The target is a core-binding (CB) domain-containing protein from Rhodospirillales, possibly just one domain of it: MLKNFENWLLEQNYSASTSADYSGRIERLCRNEQFTLSHLVENITSILPQYETTGEKSSYGKRSHTSVRQALRHFKMFLASEKLA

The starting binder is a nanobody: QVQLVESGGGLVQAGDSLRVSCAGSGFTSSPSAMGWFRQAPGKEREFVASILFVGFTFYADSVRGRFTISRDNAESMMYLQMNSLKPEDTAVYYCAARTRFSDGSRREENYDYWGQGTQVTVSS

Folding the sequences together gives this model.
């Protein structure tokens, strides 16, 4: 799953380092918040707002790294990428 | 027209296995989620299992470890392999699908398209 996300980011013209960094931030978020990747996927539209600047978890990661918001926004875009007729 | 058609139901003995199938047609894009629900006589319809387009699966506690959901996105098929069947599994089994991007996969409101159901009867 996260490898597919990383590959999708490469297809969106992100660098390999940025793509790996976003993928790694999702993996660490799941570990640190003690939820599974499947839980995040099933609940992405309710989870993401918690980490936005106005969300109850907006302070997550401020001390050690910058942008779980960006990684989550892109992960949501990846999950939402559907073929439309 | 989106259509979902279940098949593979029948009468079996307790302890037997059975595989039910759901054939989808008329989708303009693959469903983001598909699921199985069941309704026993006199009871409300309850969640059994679901599978997301990206492959994650979810199960009701009563079937975990005995039932396996799978899907073939290319063929628009979904399957439920039911092992170690019990009389309590007797129900009409419905397949369901959702094409919109949304949270959740375990409630009836998560799905827009429904089949007519297939009867599974497990005798003791």
């Amino acid at each position: 799953m996260l490898k597919n996300f990383e590959n999708w980011l490469l297809e969106q013209n992100y660098s390999a380092s940025t793509s790996a960094d976003y993928s790694g931030r999702i993996e660490r978020l799941c570990r640190n918040e003690q939820f599974t990747l499947s839980h995040l996927v099933e609940n992405i539209t309710s989870i993401l707002p918690q980490y936005e600047t106005t969300g109850e978890k907006s302070s997550y990661g401020k001390r050690s790294h910058t942008s779980v918001r960006q990684a989550l926004r892109h992960f949501k875009m990846f999950l939402a990428s559907e073929k439309l007729a | 027209q989106v259509q979902l058609v279940e098949s593979g139901g029948g009468l079996v003995q307790a302890g037997d296995s059975l595989r039910v199938s759901c054939a989808g047609s008329g989708f303009t894009s693959s469903p983001s989620a598909m699921g199985w629900f069941r309704q026993a006589p006199g009871k409300e319809r309850e969640f059994v299992a679901s599978i997301l387009f990206v492959g994650f699966t979810f199960y009701a506690d009563s079937v975990r470890g005995r039932f396996t959901i799978s899907r073939d996105n290319a063929e628009s098929m979904m399957y439920l392999q039911m092992n170690s069947l019990k009389p309590e599994d007797t129900a009409v089994y419905y397949c369901a699908a959702r094409t919109r991007f949304s949270d959740g996969s375990r409630r009836e409101e998560n799905y827009d398209y429904w089949g007519q159901g297939t009867q599974v009867t497990v005798s003791s």

The site is mostly helical, built around target residues Leu37 to Ser46 and Phe75 to Ala80, with Met1 nearby. The nanobody reaches it with two of its binding loops, CDR2 and CDR3. Residues are numbered sequentially along each chain, not by an antibody scheme.

All structures and binding effects here are computed, and none has been measured. Each trial modifies the running best, initially the starting binder, and is compared with it.

## Trial 1: Phe56His + Ser105His

In CDR2, Phe56 rests against the target's Met1, Leu37, Ser38 and Val41, while Ser105 in CDR3 hydrogen-bonds to target Glu42. Making both histidine is predicted to impair binding severely. The model finds no reliable placement for the nanobody. Lost hydrophobic packing or disturbed hydrogen bonds could each be responsible.

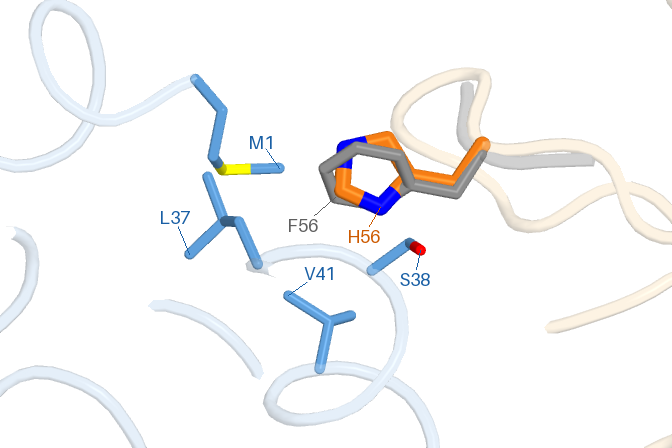
Phe56His overlaid on the earlier pose, with the old side chain gray, the new one orange, and target Met1, Leu37, Ser38 and Val41 blue. These views use one predicted model apiece and draw its polar contacts as dashes; the text counts only contacts that most of the models share.

## Trial 2: Asp103Leu

Asp103 in CDR3 hydrogen-bonds to the target backbone at Ile44, Thr45 and Ser46, and to the side chains of the latter two. With leucine, the nanobody is far less likely to bind, by the model. No clear pose emerges, probably because leucine's similarly sized side chain cannot accept hydrogen bonds.

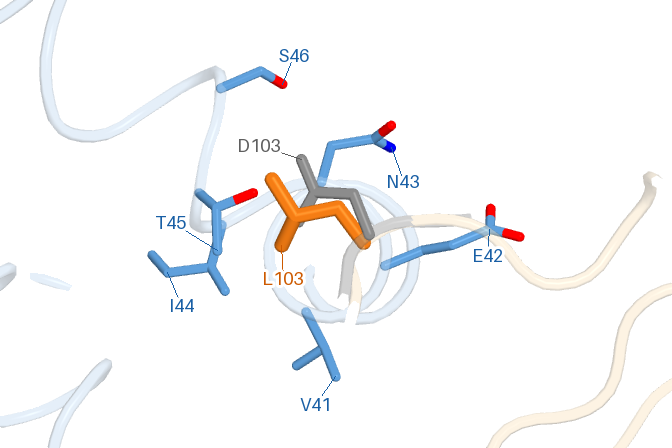
Asp103Leu overlaid on the earlier pose, beside target residues Val41 through Ser46.

## Trial 3: Arg106Gly

CDR3's Arg106 forms a salt bridge with target Glu42. Removing its side chain is predicted to impair binding, and the nanobody's position becomes uncertain. The cause may be the missing positive charge or a floppier loop.

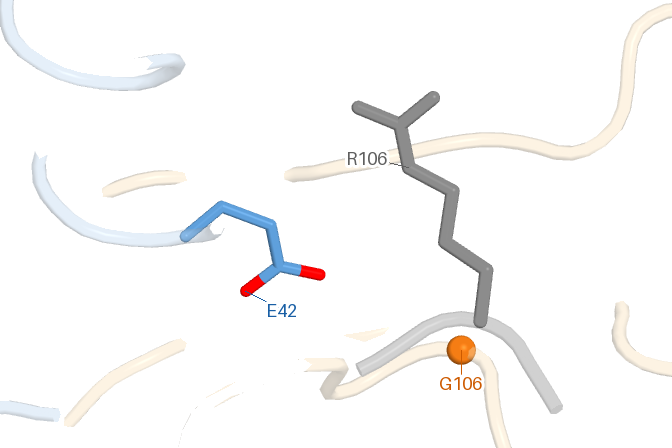
Arg106Gly beside target Glu42.

## Trial 4: Phe56Leu

Leucine replaces the binder ring that lies against target Met1, Leu37, Ser38 and Val41. The model rates binding as much less likely and cannot settle on a complex. Leucine is still hydrophobic, so this patch seems to need phenylalanine's size or flat shape too.

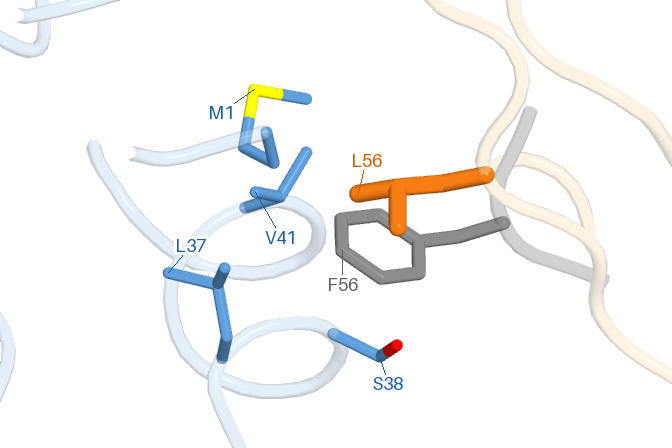
Phe56Leu with target Met1, Leu37, Ser38 and Val41.

## Trial 5: Arg106Val

The binder's arginine, paired with target Glu42, becomes a short, branched valine. This change is predicted to impair binding heavily, leaving no dependable pose. Valine lacks the charge, as glycine does, and its branching may also strain the loop.

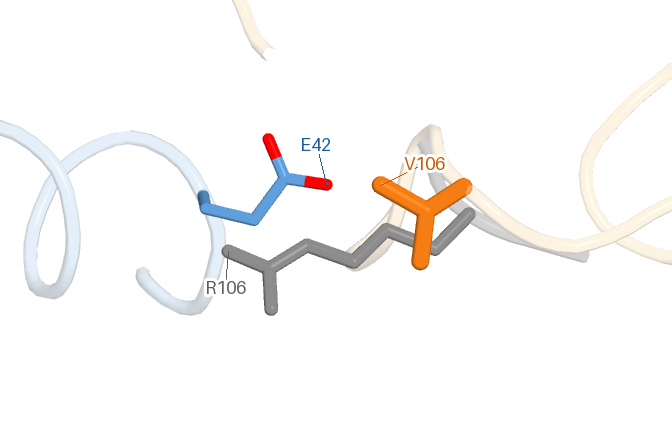
Arg106Val beside target Glu42.

## Trial 6: Ser105Thr + Arg106Glu

Both CDR3 residues engage target Glu42, the serine by hydrogen bonds and the arginine by its salt bridge. By the model, the variant is far less likely to bind. Its contacts are unresolved. Repulsion between the glutamates is plausible, though threonine's extra methyl group could contribute.

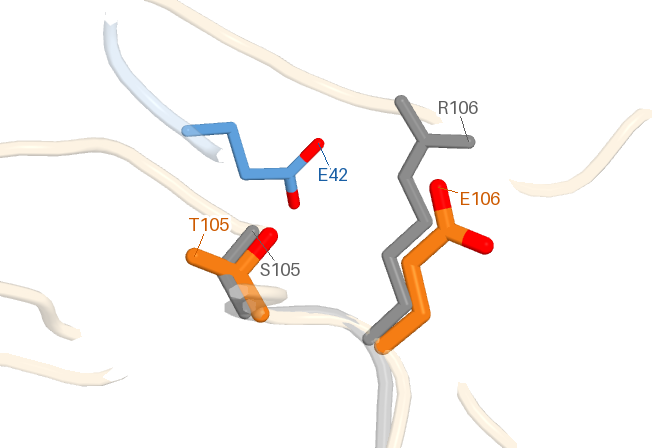
Ser105Thr + Arg106Glu overlaid on the earlier pose, near target Glu42.

## Trial 7: Phe101Arg + Arg106Asn

Phe101 in CDR3 nestles among target Ile44, Thr45, Lys76, Leu79 and Ala80, while binder Arg106 pairs with Glu42. Together, the changes are predicted to impair binding greatly, and no convincing complex forms. Placing a charge on a largely nonpolar patch may be costly, as may removing one near Glu42.

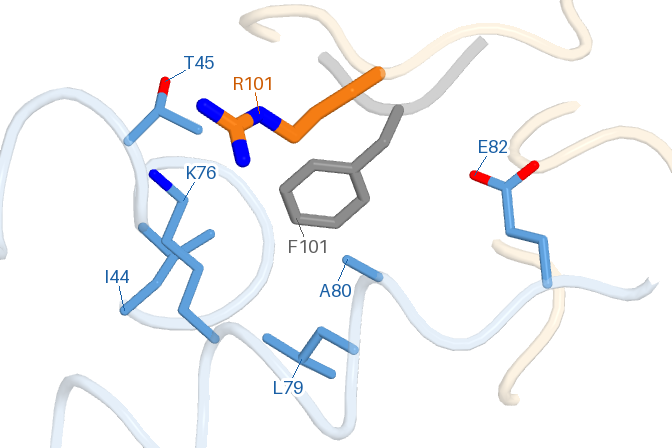
Phe101Arg overlaid on the earlier pose, with target Ile44, Thr45, Lys76, Leu79 and Ala80.

## Trial 8: Leu52Lys

Leu52 in CDR2 only grazes target Val41. Lysine here makes binding less likely, by the model. The pose is uncertain, perhaps because a charged group sits poorly beside the nonpolar valine.

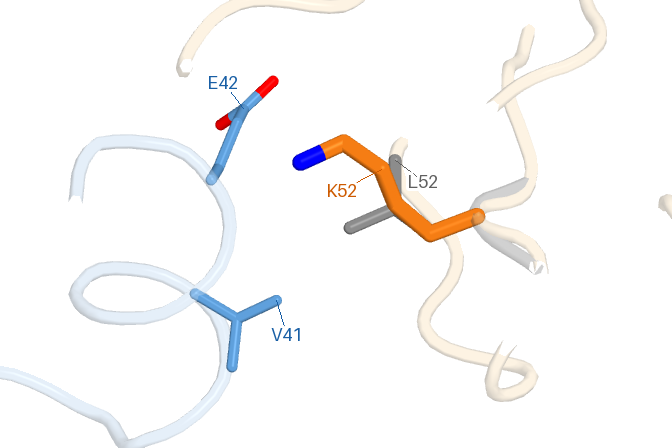
Leu52Lys overlaid on the earlier pose, near target Val41 and Glu42.

## Trial 9: Val54Tyr + Arg106Lys

CDR2's Val54 touches target Met1, and CDR3's Arg106 bridges to Glu42. The pair of changes is predicted to impair binding sharply, with no trustworthy placement. Lysine keeps the charge, which makes crowding by tyrosine a suspect, but this trial cannot separate the two.

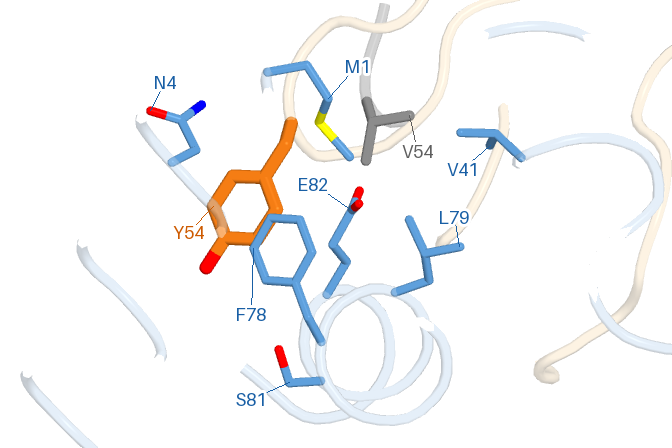
Val54Tyr amid target residues including Met1, Val41, Phe78 and Leu79.

## Trial 10: Ser29Ala + Thr99Val

Ser29 in CDR1 brushes target Lys83, and Thr99 in CDR3 has no steady target contact. These changes are predicted to improve binding, and both enter the running best.

Ala29 still brushes Lys83, the backbone of Val99 now hydrogen-bonds to that lysine, and binder Leu52 gains contact with target Glu42. Since the new bond uses backbone, the benefit may come from how the loops settle. Neither change can be credited alone.

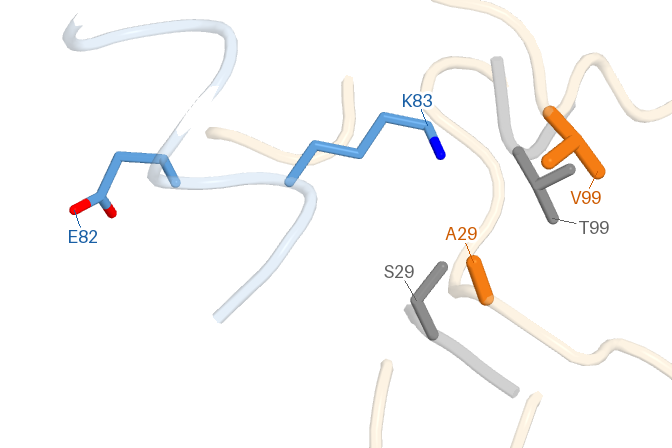
Ser29Ala + Thr99Val with target Glu82 and Lys83.

## Trial 11: Arg100Trp

Arg100 in CDR3 makes only glancing contact with target Lys83. With tryptophan, modelled binding becomes far less likely, and no pose stands out. The faint original contact does not explain so large an effect.

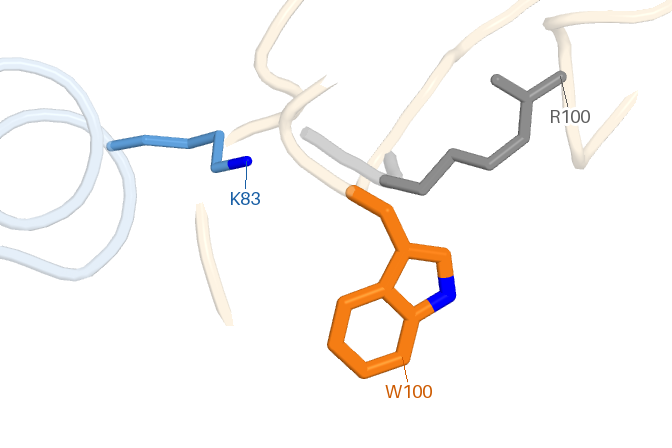
Arg100Trp near target Lys83.

## Trial 12: Phe58Tyr

Phe58 in CDR2 lies against target Ser38 and Glu42, and tyrosine adds a hydroxyl to its ring. The addition is predicted to impair binding severely. The model cannot place this variant reliably, possibly because the hydroxyl has no room or is buried without a partner.

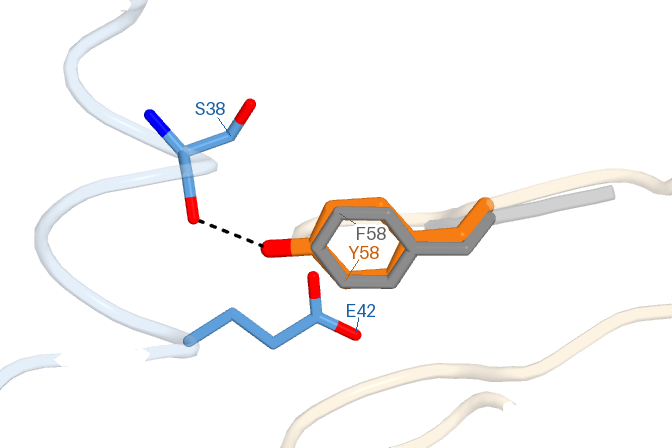
Phe58Tyr with target Ser38 and Glu42.

## Trial 13: Phe101Leu

The binder's Phe101, which contacts target Ile44, Thr45, Lys76, Leu79 and Ala80, becomes leucine. Predicted binding is about the same, and the running best keeps phenylalanine. Leucine holds all those contacts except Thr45, while binder Leu52 loses its packing against Glu42. A smaller hydrophobic side chain apparently suffices here, unlike at position 56.

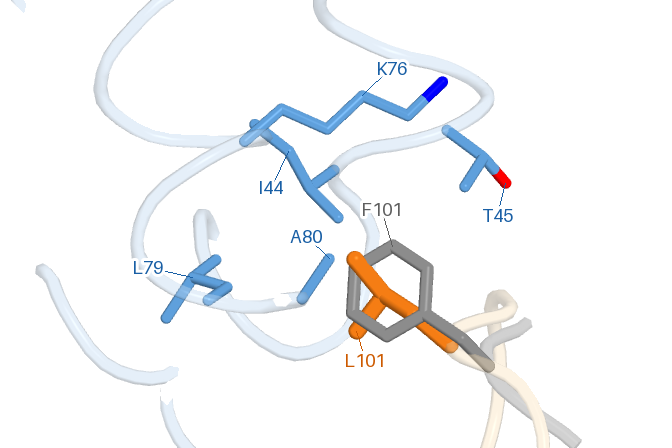
Phe101Leu with target Ile44, Thr45, Lys76, Leu79 and Ala80.

## Trial 14: Arg106Lys

Lysine again replaces the arginine that bridges to target Glu42, this time alone. The model finds binding about equally likely, so arginine stays. Lysine hardly reaches Glu42, suggesting that a long, positive side chain matters more than the salt bridge itself. This also points to Val54Tyr as the problem in trial 9, although the running best has since changed.

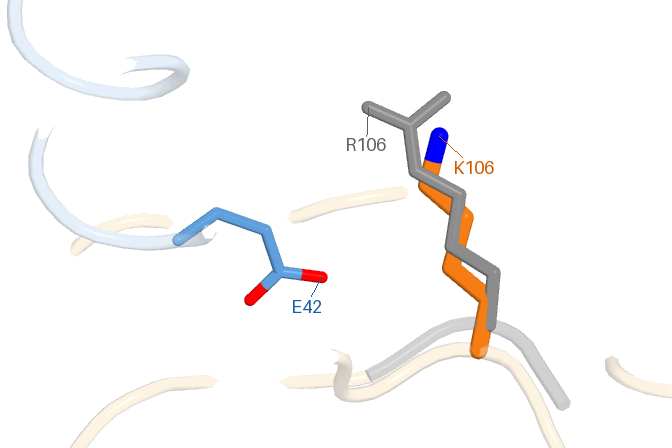
Arg106Lys beside target Glu42.

## Trial 15: Phe53Tyr

In the running best, CDR2's Phe53 leans on target Glu82 and Lys83. Tyrosine is predicted to improve binding and is carried forward.

The pose shifts, leaving Tyr53 in light contact with target Ser81. Binder Val54 moves from Met1 onto the target's Phe78 and Leu79, and binder Asp103 gains contact with Glu42. Meanwhile, the binder's Leu52 and Phe101 lose their packing against Glu42 and Lys76, respectively. The gain may come from this reseating more than from the hydroxyl's own contacts.

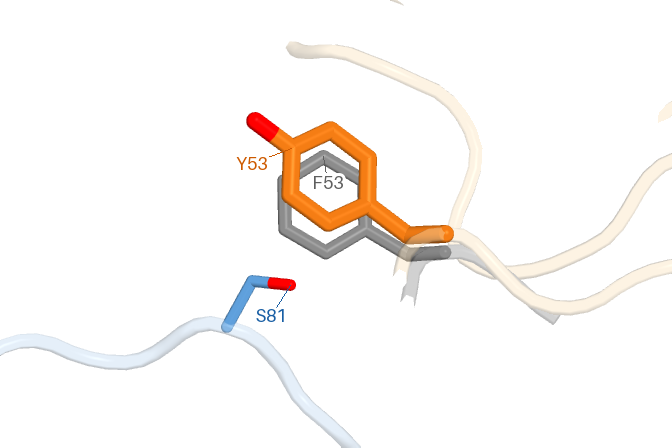
Phe53Tyr near target Ser81, with the old binder overlaid on the new pose.

## Trial 16: Asp103Phe

The binder's Asp103 now touches target Glu42, Asn43 and Thr45, and retains its hydrogen bonds to Ile44, Thr45 and Ser46. Phenylalanine leaves the nanobody much less likely to bind, by the model, and without a definite pose. As with leucine, a nonpolar side chain presumably cannot replace that polar network.

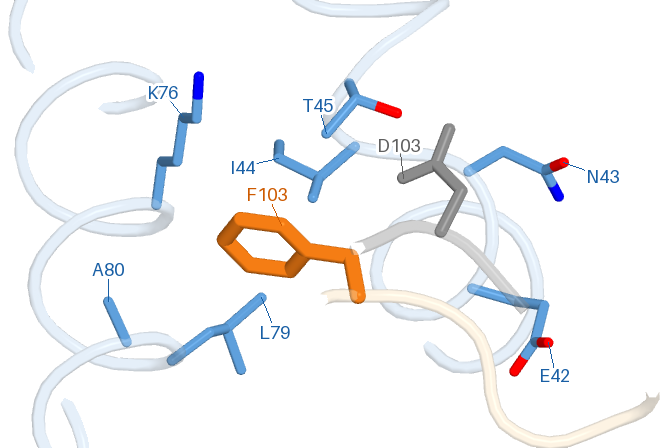
Asp103Phe with target residues including Glu42, Asn43, Ile44 and Thr45.

## Trial 17: Leu52Tyr

The binder's Leu52 just skims target Val41. Changing it to tyrosine is predicted to improve binding, and the variant becomes the running best.

Tyr52 presses against Val41 and Glu42 and hydrogen-bonds to the glutamate, while binder Phe101 regains target Lys76. The ring likely offers a broad packing surface that lysine lacks, and the hydroxyl a bond that leucine cannot make.

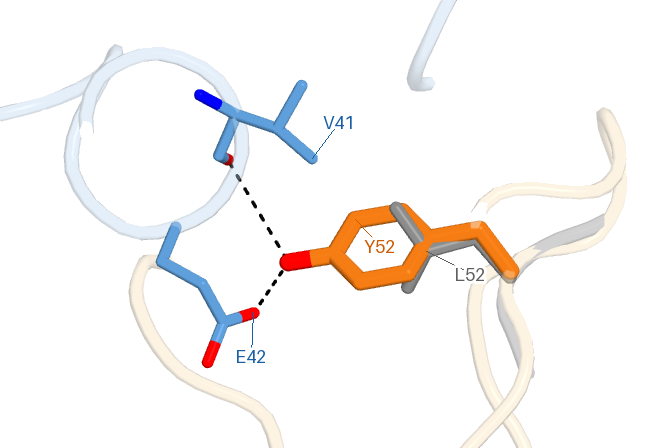
Leu52Tyr with target Val41 and Glu42.

## What this target wants

The overall best design carries Ser29Ala + Leu52Tyr + Phe53Tyr + Thr99Val. By the model, it is far more likely to bind than the starting nanobody, and its interface is confidently predicted.

Its sequence is: QVQLVESGGGLVQAGDSLRVSCAGSGFTASPSAMGWFRQAPGKEREFVASIYYVGFTFYADSVRGRFTISRDNAESMMYLQMNSLKPEDTAVYYCAARVRFSDGSRREENYDYWGQGTQVTVSS

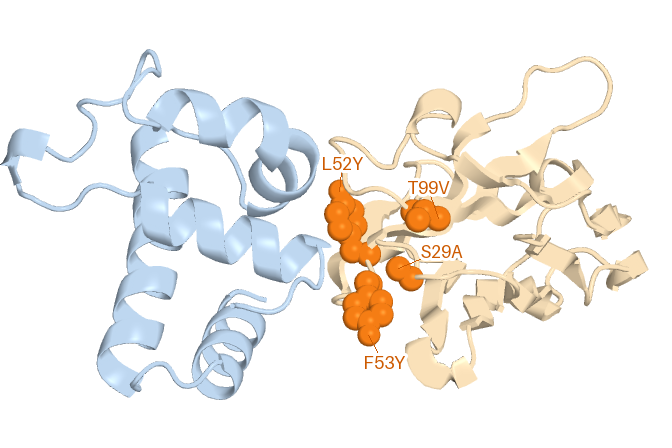
The whole final complex, with the target pale blue, the binder pale orange and the side chains that differ from the start as orange spheres.

The predictions favor hydrophobic packing beside precise hydrogen bonds. Binder Phe56 covers the target's Met1, Leu37, Val41, Phe75 and Leu79, and appears to need its ring. Phe58 lies over Ser38, Val41 and Glu42, and the compact Val54 meets Phe78 and Leu79. Position 101 accepts phenylalanine or leucine against target Ile44, Leu79 and Ala80. Tyrosine is favored at 53, as is the pairing of Ala29 with Val99.

On the polar side, the model favors Asp103 for its hydrogen bonds to target Ile44 through Ser46. Target Glu42 is a hub, bonded by the binder's Tyr52, Gly104 backbone and Ser105. Arginine or lysine is preferred at 106, although that position is not among the main final contacts.

The predictions argue against nonpolar residues at 103, leucine at 56, loss of the positive side chain at 106, lysine at 52, tryptophan at 100 and probably tyrosine at 54. They also warn against treating tyrosine and phenylalanine as interchangeable: the added hydroxyl is predicted to improve binding at 53 and to impair it severely at 58.